# Mutating a minibinder against a YpoC-like protein

The target is a YpoC-like domain-containing protein from Jeotgalibacillus.

Target sequence: MSSHKITLTDRYRHPLFFKETALELPVNSSSEYNLFQPLFNPDLQASYLSEEKPWEDIKKWVPILVEEWKVIEKSLASLYQSRSLEARPLMIEGISIFYMMLYWGNGRPVDLSGWEESVNDLLITCVNVHERLSFVMTRPDSYFAFIQLREMIGELHKLISKHLIMANKKTPG

Starting binder sequence: RRKPPFTREEQERREYYIRLARPLLRAIRRHGLEDDQGVKSFNDDSYPYMDADELRDAYEFLRGLFRGYLRSQ

The predicted pose of the binder on its target:
Amino acid sequence: MSSHKITLTDRYRHPLFFKETALELPVNSSSEYNLFQPLFNPDLQASYLSEEKPWEDIKKWVPILVEEWKVIEKSLASLYQSRSLEARPLMIEGISIFYMMLYWGNGRPVDLSGWEESVNDLLITCVNVHERLSFVMTRPDSYFAFIQLREMIGELHKLISKHLIMANKKTPG
Amino acid sequence: RRKPPFTREEQERREYYIRLARPLLRAIRRHGLEDDQGVKSFNDDSYPYMDADELRDAYEFLRGLFRGYLRSQ
């Protein structure tokens, strides 16, 4: 139950994810089991508490993100099929997973406020990532946004997995 | 809580955008862009979960992507 108060640096400052810049980070908790309280918790733990950097161990972290996405995706599908008004919080969690996969998969911490520019520096991206992520972040309540998010996560997962397989197959050199 | 059922007026607006999208979707498929433009996600299976504003926004998004592709050719 101990916590550490922080002030978010610029790269975390996006109103979709954080209404305020003052935040409390849990101390002595395993971030593998806490992705969303706060959102981006493992990234924040590395940045403010000198914990492990997830972007340096994506063989560990990508499966964690994918398994949590499977749970969220199933819940979202059910909520949208019943036309529930409660999808937005889960969509925000899903979008946070996409950010973590996108940036960590490229060996970098997340960039939420500057993503429109920094996404251009990433080697591993999905098709039309700029337009698709912009749509999803602008209309997170939309069923079409959920469909786009689901496809982007799936595409990104395949590309990251291919990258990891290729990195393990050393070429003569 | 749940969104209310579609009214008759809402259903007429929904049908307008579904019809408007058909030639766009055909053009996107003809250019081989179905996977690249999210066209497989915009179909009869997804329409029941979208109100008219959502259908309009999805249509405008796909149209914008396709027009951008055509300008880049």

All structures and binding outcomes here are computer predictions, not measurements.

## R1E+F42I

How does the binder fare with the loop mutations R1E+F42I?

The variant scores far below the starting design. E1 keeps the backbone pairing with target L85 but loses the hydrogen bond to S84. I42 still touches target F144, though binder L62 no longer does. Either mutation could be responsible, and neither is kept.

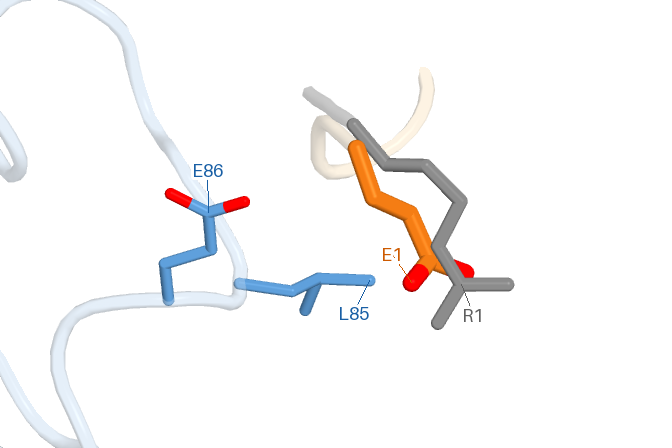
R1E beside target L85 and E86, with the old side chain gray, the new one orange and target residues blue. Here and below, any dashes link polar atoms that lie close in one sampled model; a bond that most other predictions lack is treated as absent in the text.

## E12R+K40V

What happens with E12R+K40V, in the first helix and a loop?

Binding is predicted to improve, and both mutations are carried forward. K40 had no stable contact, whereas V40 lies against target I147, Q148 and E151, and its backbone hydrogen-bonds to Q148. A compact nonpolar side chain may suit this helix surface better than a flexible lysine. Position 12 has no lasting contact before or after, but its effect is not tested separately.

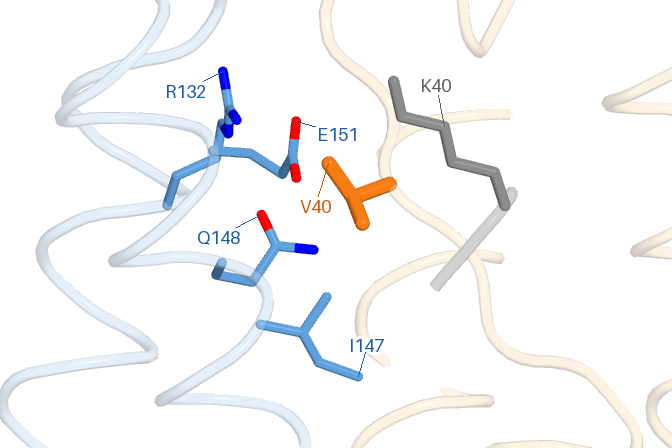
K40V with target R132, I147, Q148 and E151, the old binder overlaid on the new pose.

## R2E+F6S

What does R2E+F6S do in the binder's N-terminal loop?

It scores far below the best design so far and is dropped. R2 hydrogen-bonded to the backbone of target S82, and F6 rested on target R83; neither replacement holds a contact. Binder R1 and K3 also lose their backbone bonds, suggesting that the loop loosens as a whole.

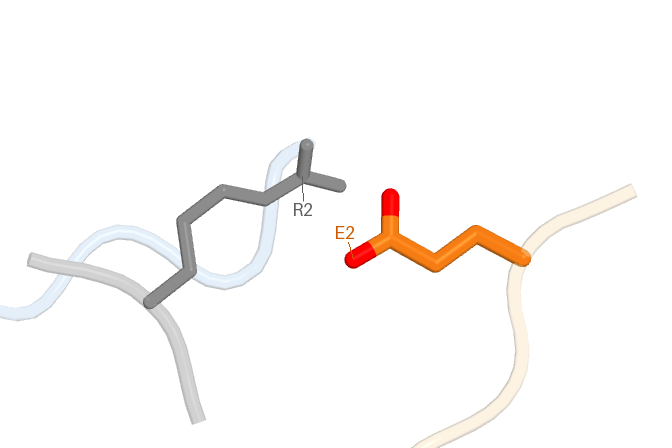
R2E, the old binder overlaid on the new pose, with no target residue near enough to draw.

## A58L

How does the binder's fourth helix respond to A58L?

The mutation is predicted to impair binding greatly, so alanine stays. Both side chains touch target F144, but with leucine, binder L62 loses F144 and V40 loses its bond to target Q148. The extra bulk probably keeps neighbouring residues from settling against the target.

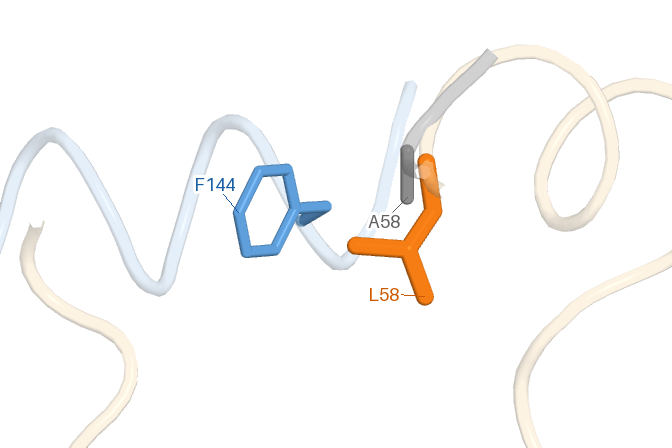
A58L beside target F144.

## S41D+S46N

Where does S41D+S46N, in a loop and the third helix, leave the design?

It scores below the best design so far and is set aside. D41 gains a salt bridge to target R150, and N46 adds a hydrogen bond to target Y143. However, D41 also sits near the negative target E151, and binder G38 and V40 lose backbone bonds. These costs may outweigh the new polar contacts.

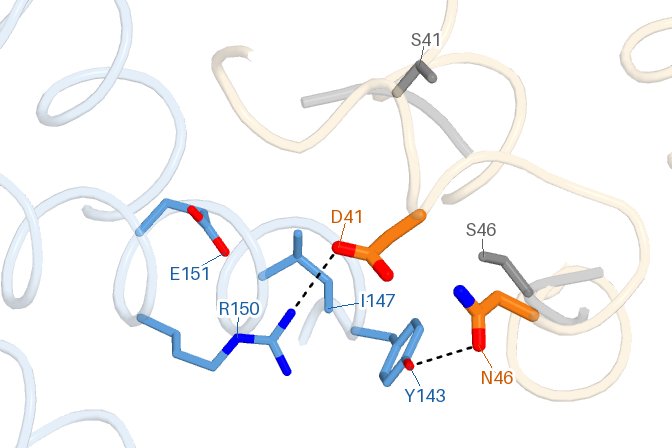
S41D+S46N with target Y143, I147, R150 and E151, the old binder overlaid on the new pose.

## S41T

What is the effect of S41T alone?

This variant scores above the best design so far, and S41T joins E12R+K40V. Like serine, threonine only grazes target F144, while binder Q37 and G38 lose backbone bonds. The contacts do not explain the gain, though a branched side chain might steady the loop.

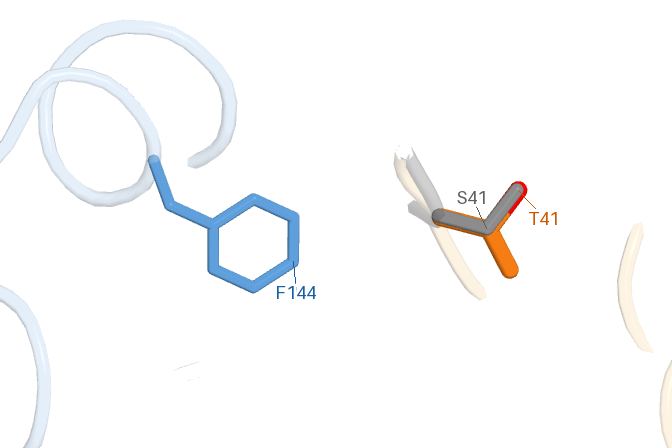
S41T beside target F144.

## V40I+F61Y

How does V40I+F61Y compare with the best design so far?

It scores far below and is discarded. I40 keeps valine's contacts with target Q148 and E151. In the fourth helix, Y61 retains target E131, F135 and F144 but loses R132, and binder D57 and L65 also shed contacts. The added hydroxyl may fit poorly, although I40 could share the blame.

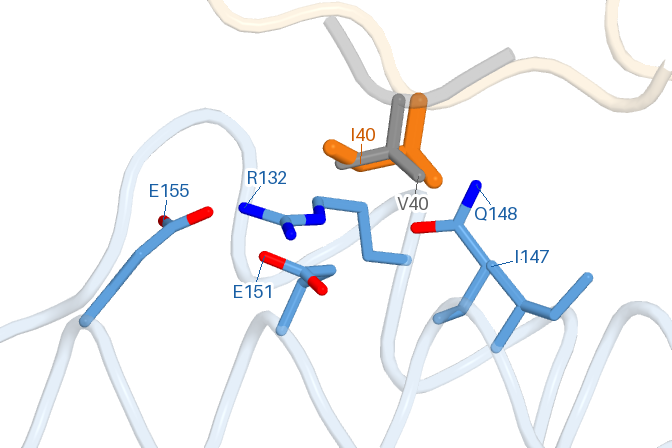
V40I with target R132, I147, Q148, E151 and E155.

## F61R

What follows from the single mutation F61R?

Predicted binding is severely impaired, and F61 stays. Its ring lay against target E131, R132, F135 and F144; with arginine, the binder cannot be placed reliably. A flexible, charged side chain is presumably a poor substitute beside two target phenylalanines and an arginine.

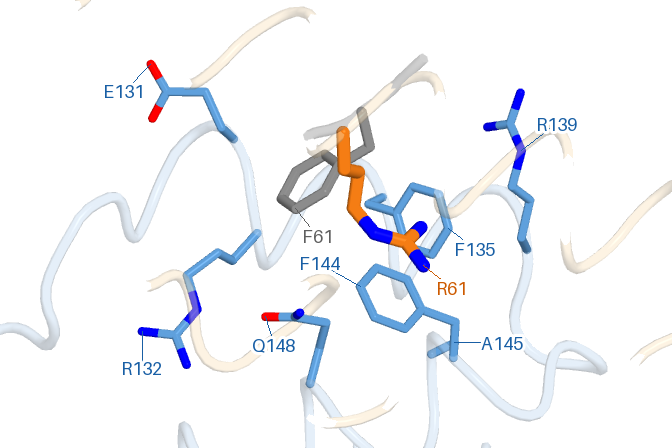
F61R overlaid on the earlier design's pose, with target E131, R132, F135, R139, F144, A145 and Q148.

## P4E+A58I

What comes of P4E+A58I?

The pair scores far below the best design so far and is not kept. The backbone of P4 bonded to target R83 and A58 touched target F144, but the variant's pose is too uncertain to assign contacts. Crowding at position 58 would agree with A58L, though losing the rigid proline may also matter.

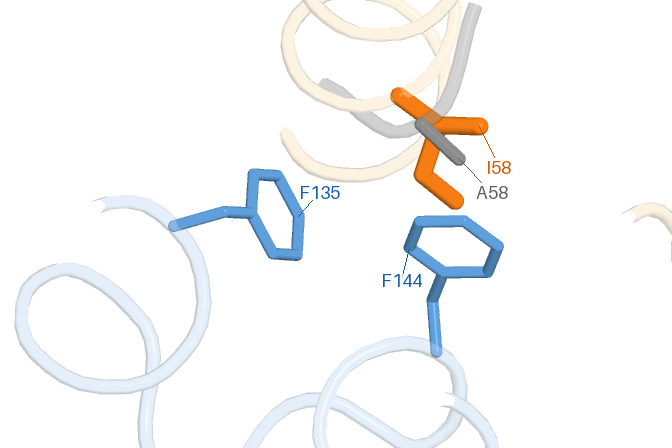
A58I beside target F135 and F144.

## Y49H

How does Y49H, in the third helix, affect the design?

It is predicted to impair binding, so tyrosine remains. Histidine still meets target Q81 and Y143 and adds a hydrogen bond to the backbone of Y80. The contacts alone do not account for the decline; perhaps the larger tyrosine ring covers this patch better.

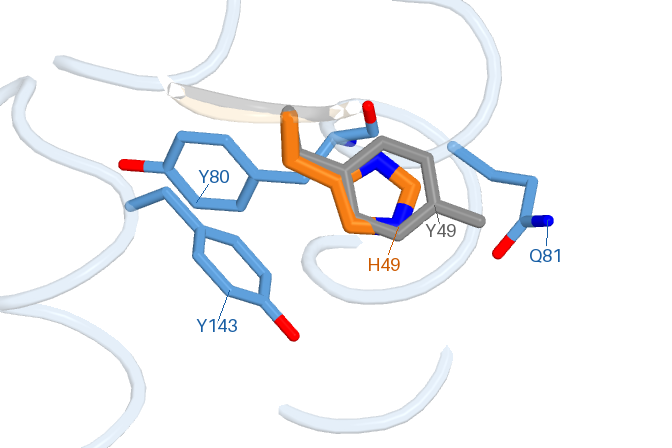
Y49H with target Y80, Q81 and Y143.

## R2Y

What happens when the N-terminal loop carries R2Y?

The variant scores about level with the best design so far, and R2 is retained. Arginine only brushed target residues S82 to L85, whereas tyrosine settles against S82 and S84. Elsewhere, binder L65 loses target N128. Closer contact at position 2 brings no clear predicted benefit.

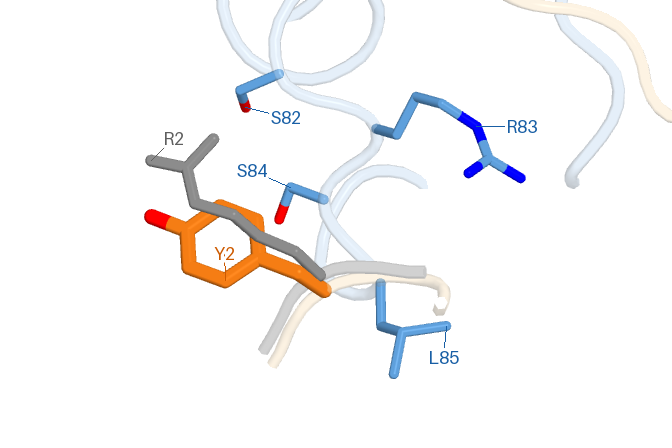
R2Y with target S82, R83, S84 and L85.

## R1I+A58Y

What is the result of R1I+A58Y?

Binding is predicted to be greatly impaired, and neither mutation is adopted. I1 keeps the backbone pairing with target L85, adding side-chain contact there and a bond to S84. Y58 still touches target F144, but binder L62 loses F144 and V40 loses its bond to target Q148. The same losses occur with A58L, which suggests bulk at position 58 as the cause.

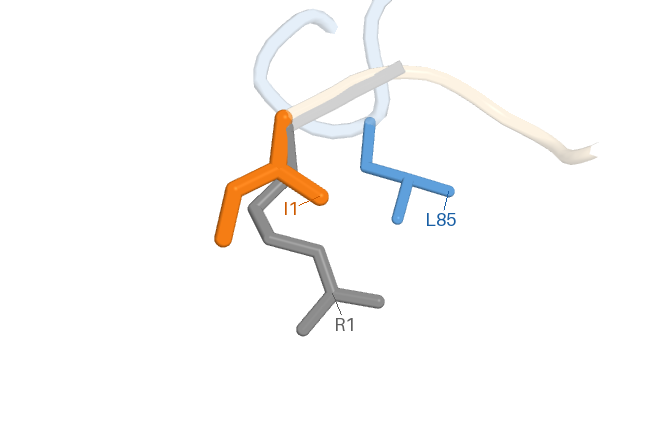
R1I beside target L85.

## K3D+P5Y

How does the N-terminal loop take K3D+P5Y?

The variant scores far below the best design so far and is dropped. D3 forms a salt bridge with target R83, and Y5 leans on that arginine, which proline hardly reached. Yet binder positions 1, 3 and 4 lose their backbone bonds, and F6 leaves R83. The original backbone arrangement seems to be worth more than the new charge pair.

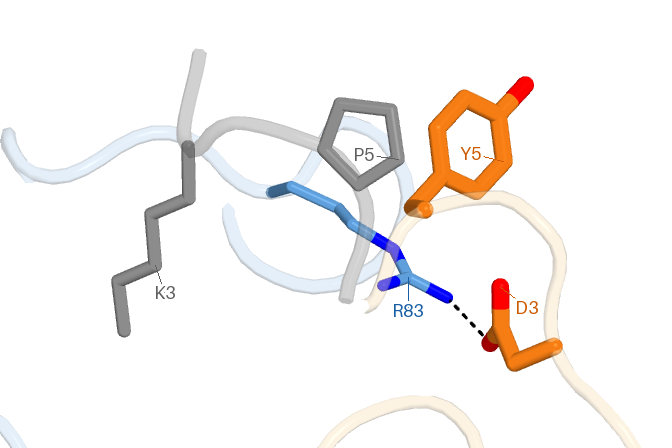
K3D+P5Y with target R83, the old binder overlaid on the new pose.

## A58N

What does the polar mutation A58N do?

It is predicted to impair binding sharply, and A58 is kept. Alanine sat against target F144, whereas the variant has no dependable pose. Asparagine is larger, and its amide is costly to bury, so it probably suits this aromatic patch poorly.

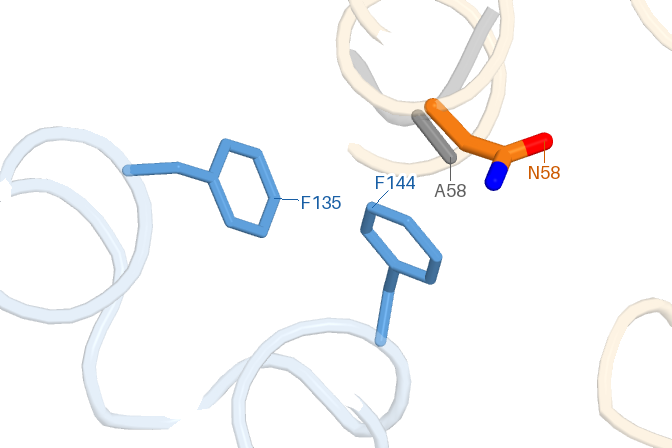
A58N beside target F135 and F144.

## Q37F

How does Q37F, in the second helix, turn out?

It scores above the best design so far and is kept. Q37 only skimmed target V127 and N128. Now the backbones of binder F37 and G38 bond to target Q148, and binder D36 engages V127 and N128, while V40 gives up target Q148 and E151. The new ring shows no packing against the target, so the gain may come from repositioning this segment.

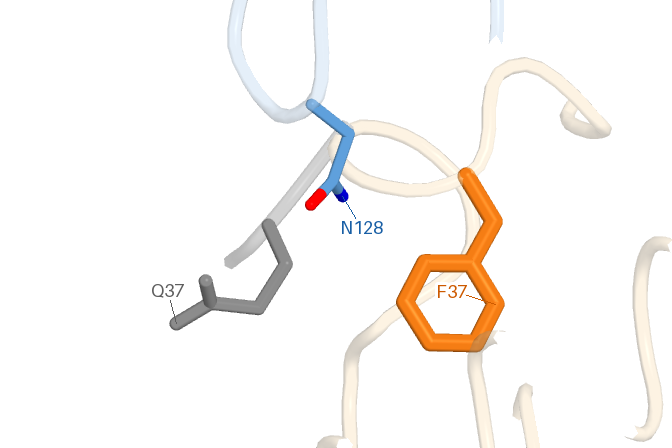
Q37F with target N128, the old binder overlaid on the new pose.

## E12R+Q37F+K40V+S41T

The best design overall carries E12R+Q37F+K40V+S41T. It scores far above the starting design, and its interface is predicted with confidence.

Final binder sequence: RRKPPFTREEQRRREYYIRLARPLLRAIRRHGLEDDFGVVTFNDDSYPYMDADELRDAYEFLRGLFRGYLRSQ

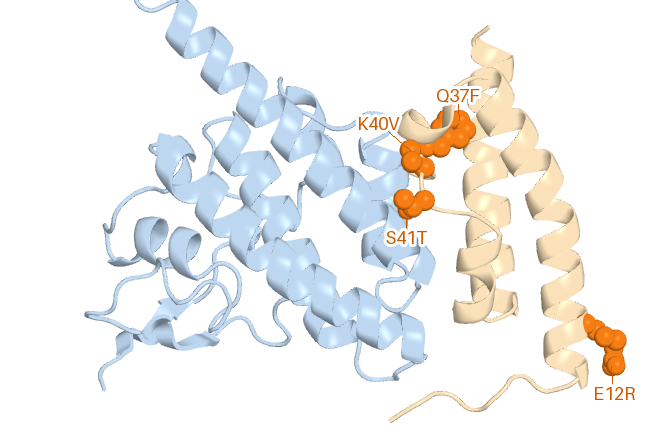
The final complex, with the target pale blue, the binder pale orange and side chains that differ from the start as orange spheres.

## What this target wants from a binder

The predictions favor close nonpolar packing around target F135, Y143 and F144. Binder F42, A58, F61 and L62 gather on F144, while S46, Y49 and M50 cover Y143. Position 58 does best as alanine: every larger residue tried, alone or in a pair, scores far lower. Phenylalanine is preferred at 61, and tyrosine over histidine at 49. Binder D57 forms a salt bridge with target R139, though its importance is untested.

Backbone hydrogen bonds supply much of the rest, joining the binder's N-terminal loop to target S82 through L85, and binder residues 36 to 38 to target N128 and Q148. The predictions favor preserving that N-terminal loop and using phenylalanine at 37, threonine at 41 and valine at 40, the last introduced together with E12R. In the final model, T41 hydrogen-bonds to target R150 and E151.

They disfavor bulk at 58, arginine at 61, and variants that gain a salt bridge at the expense of existing backbone bonds.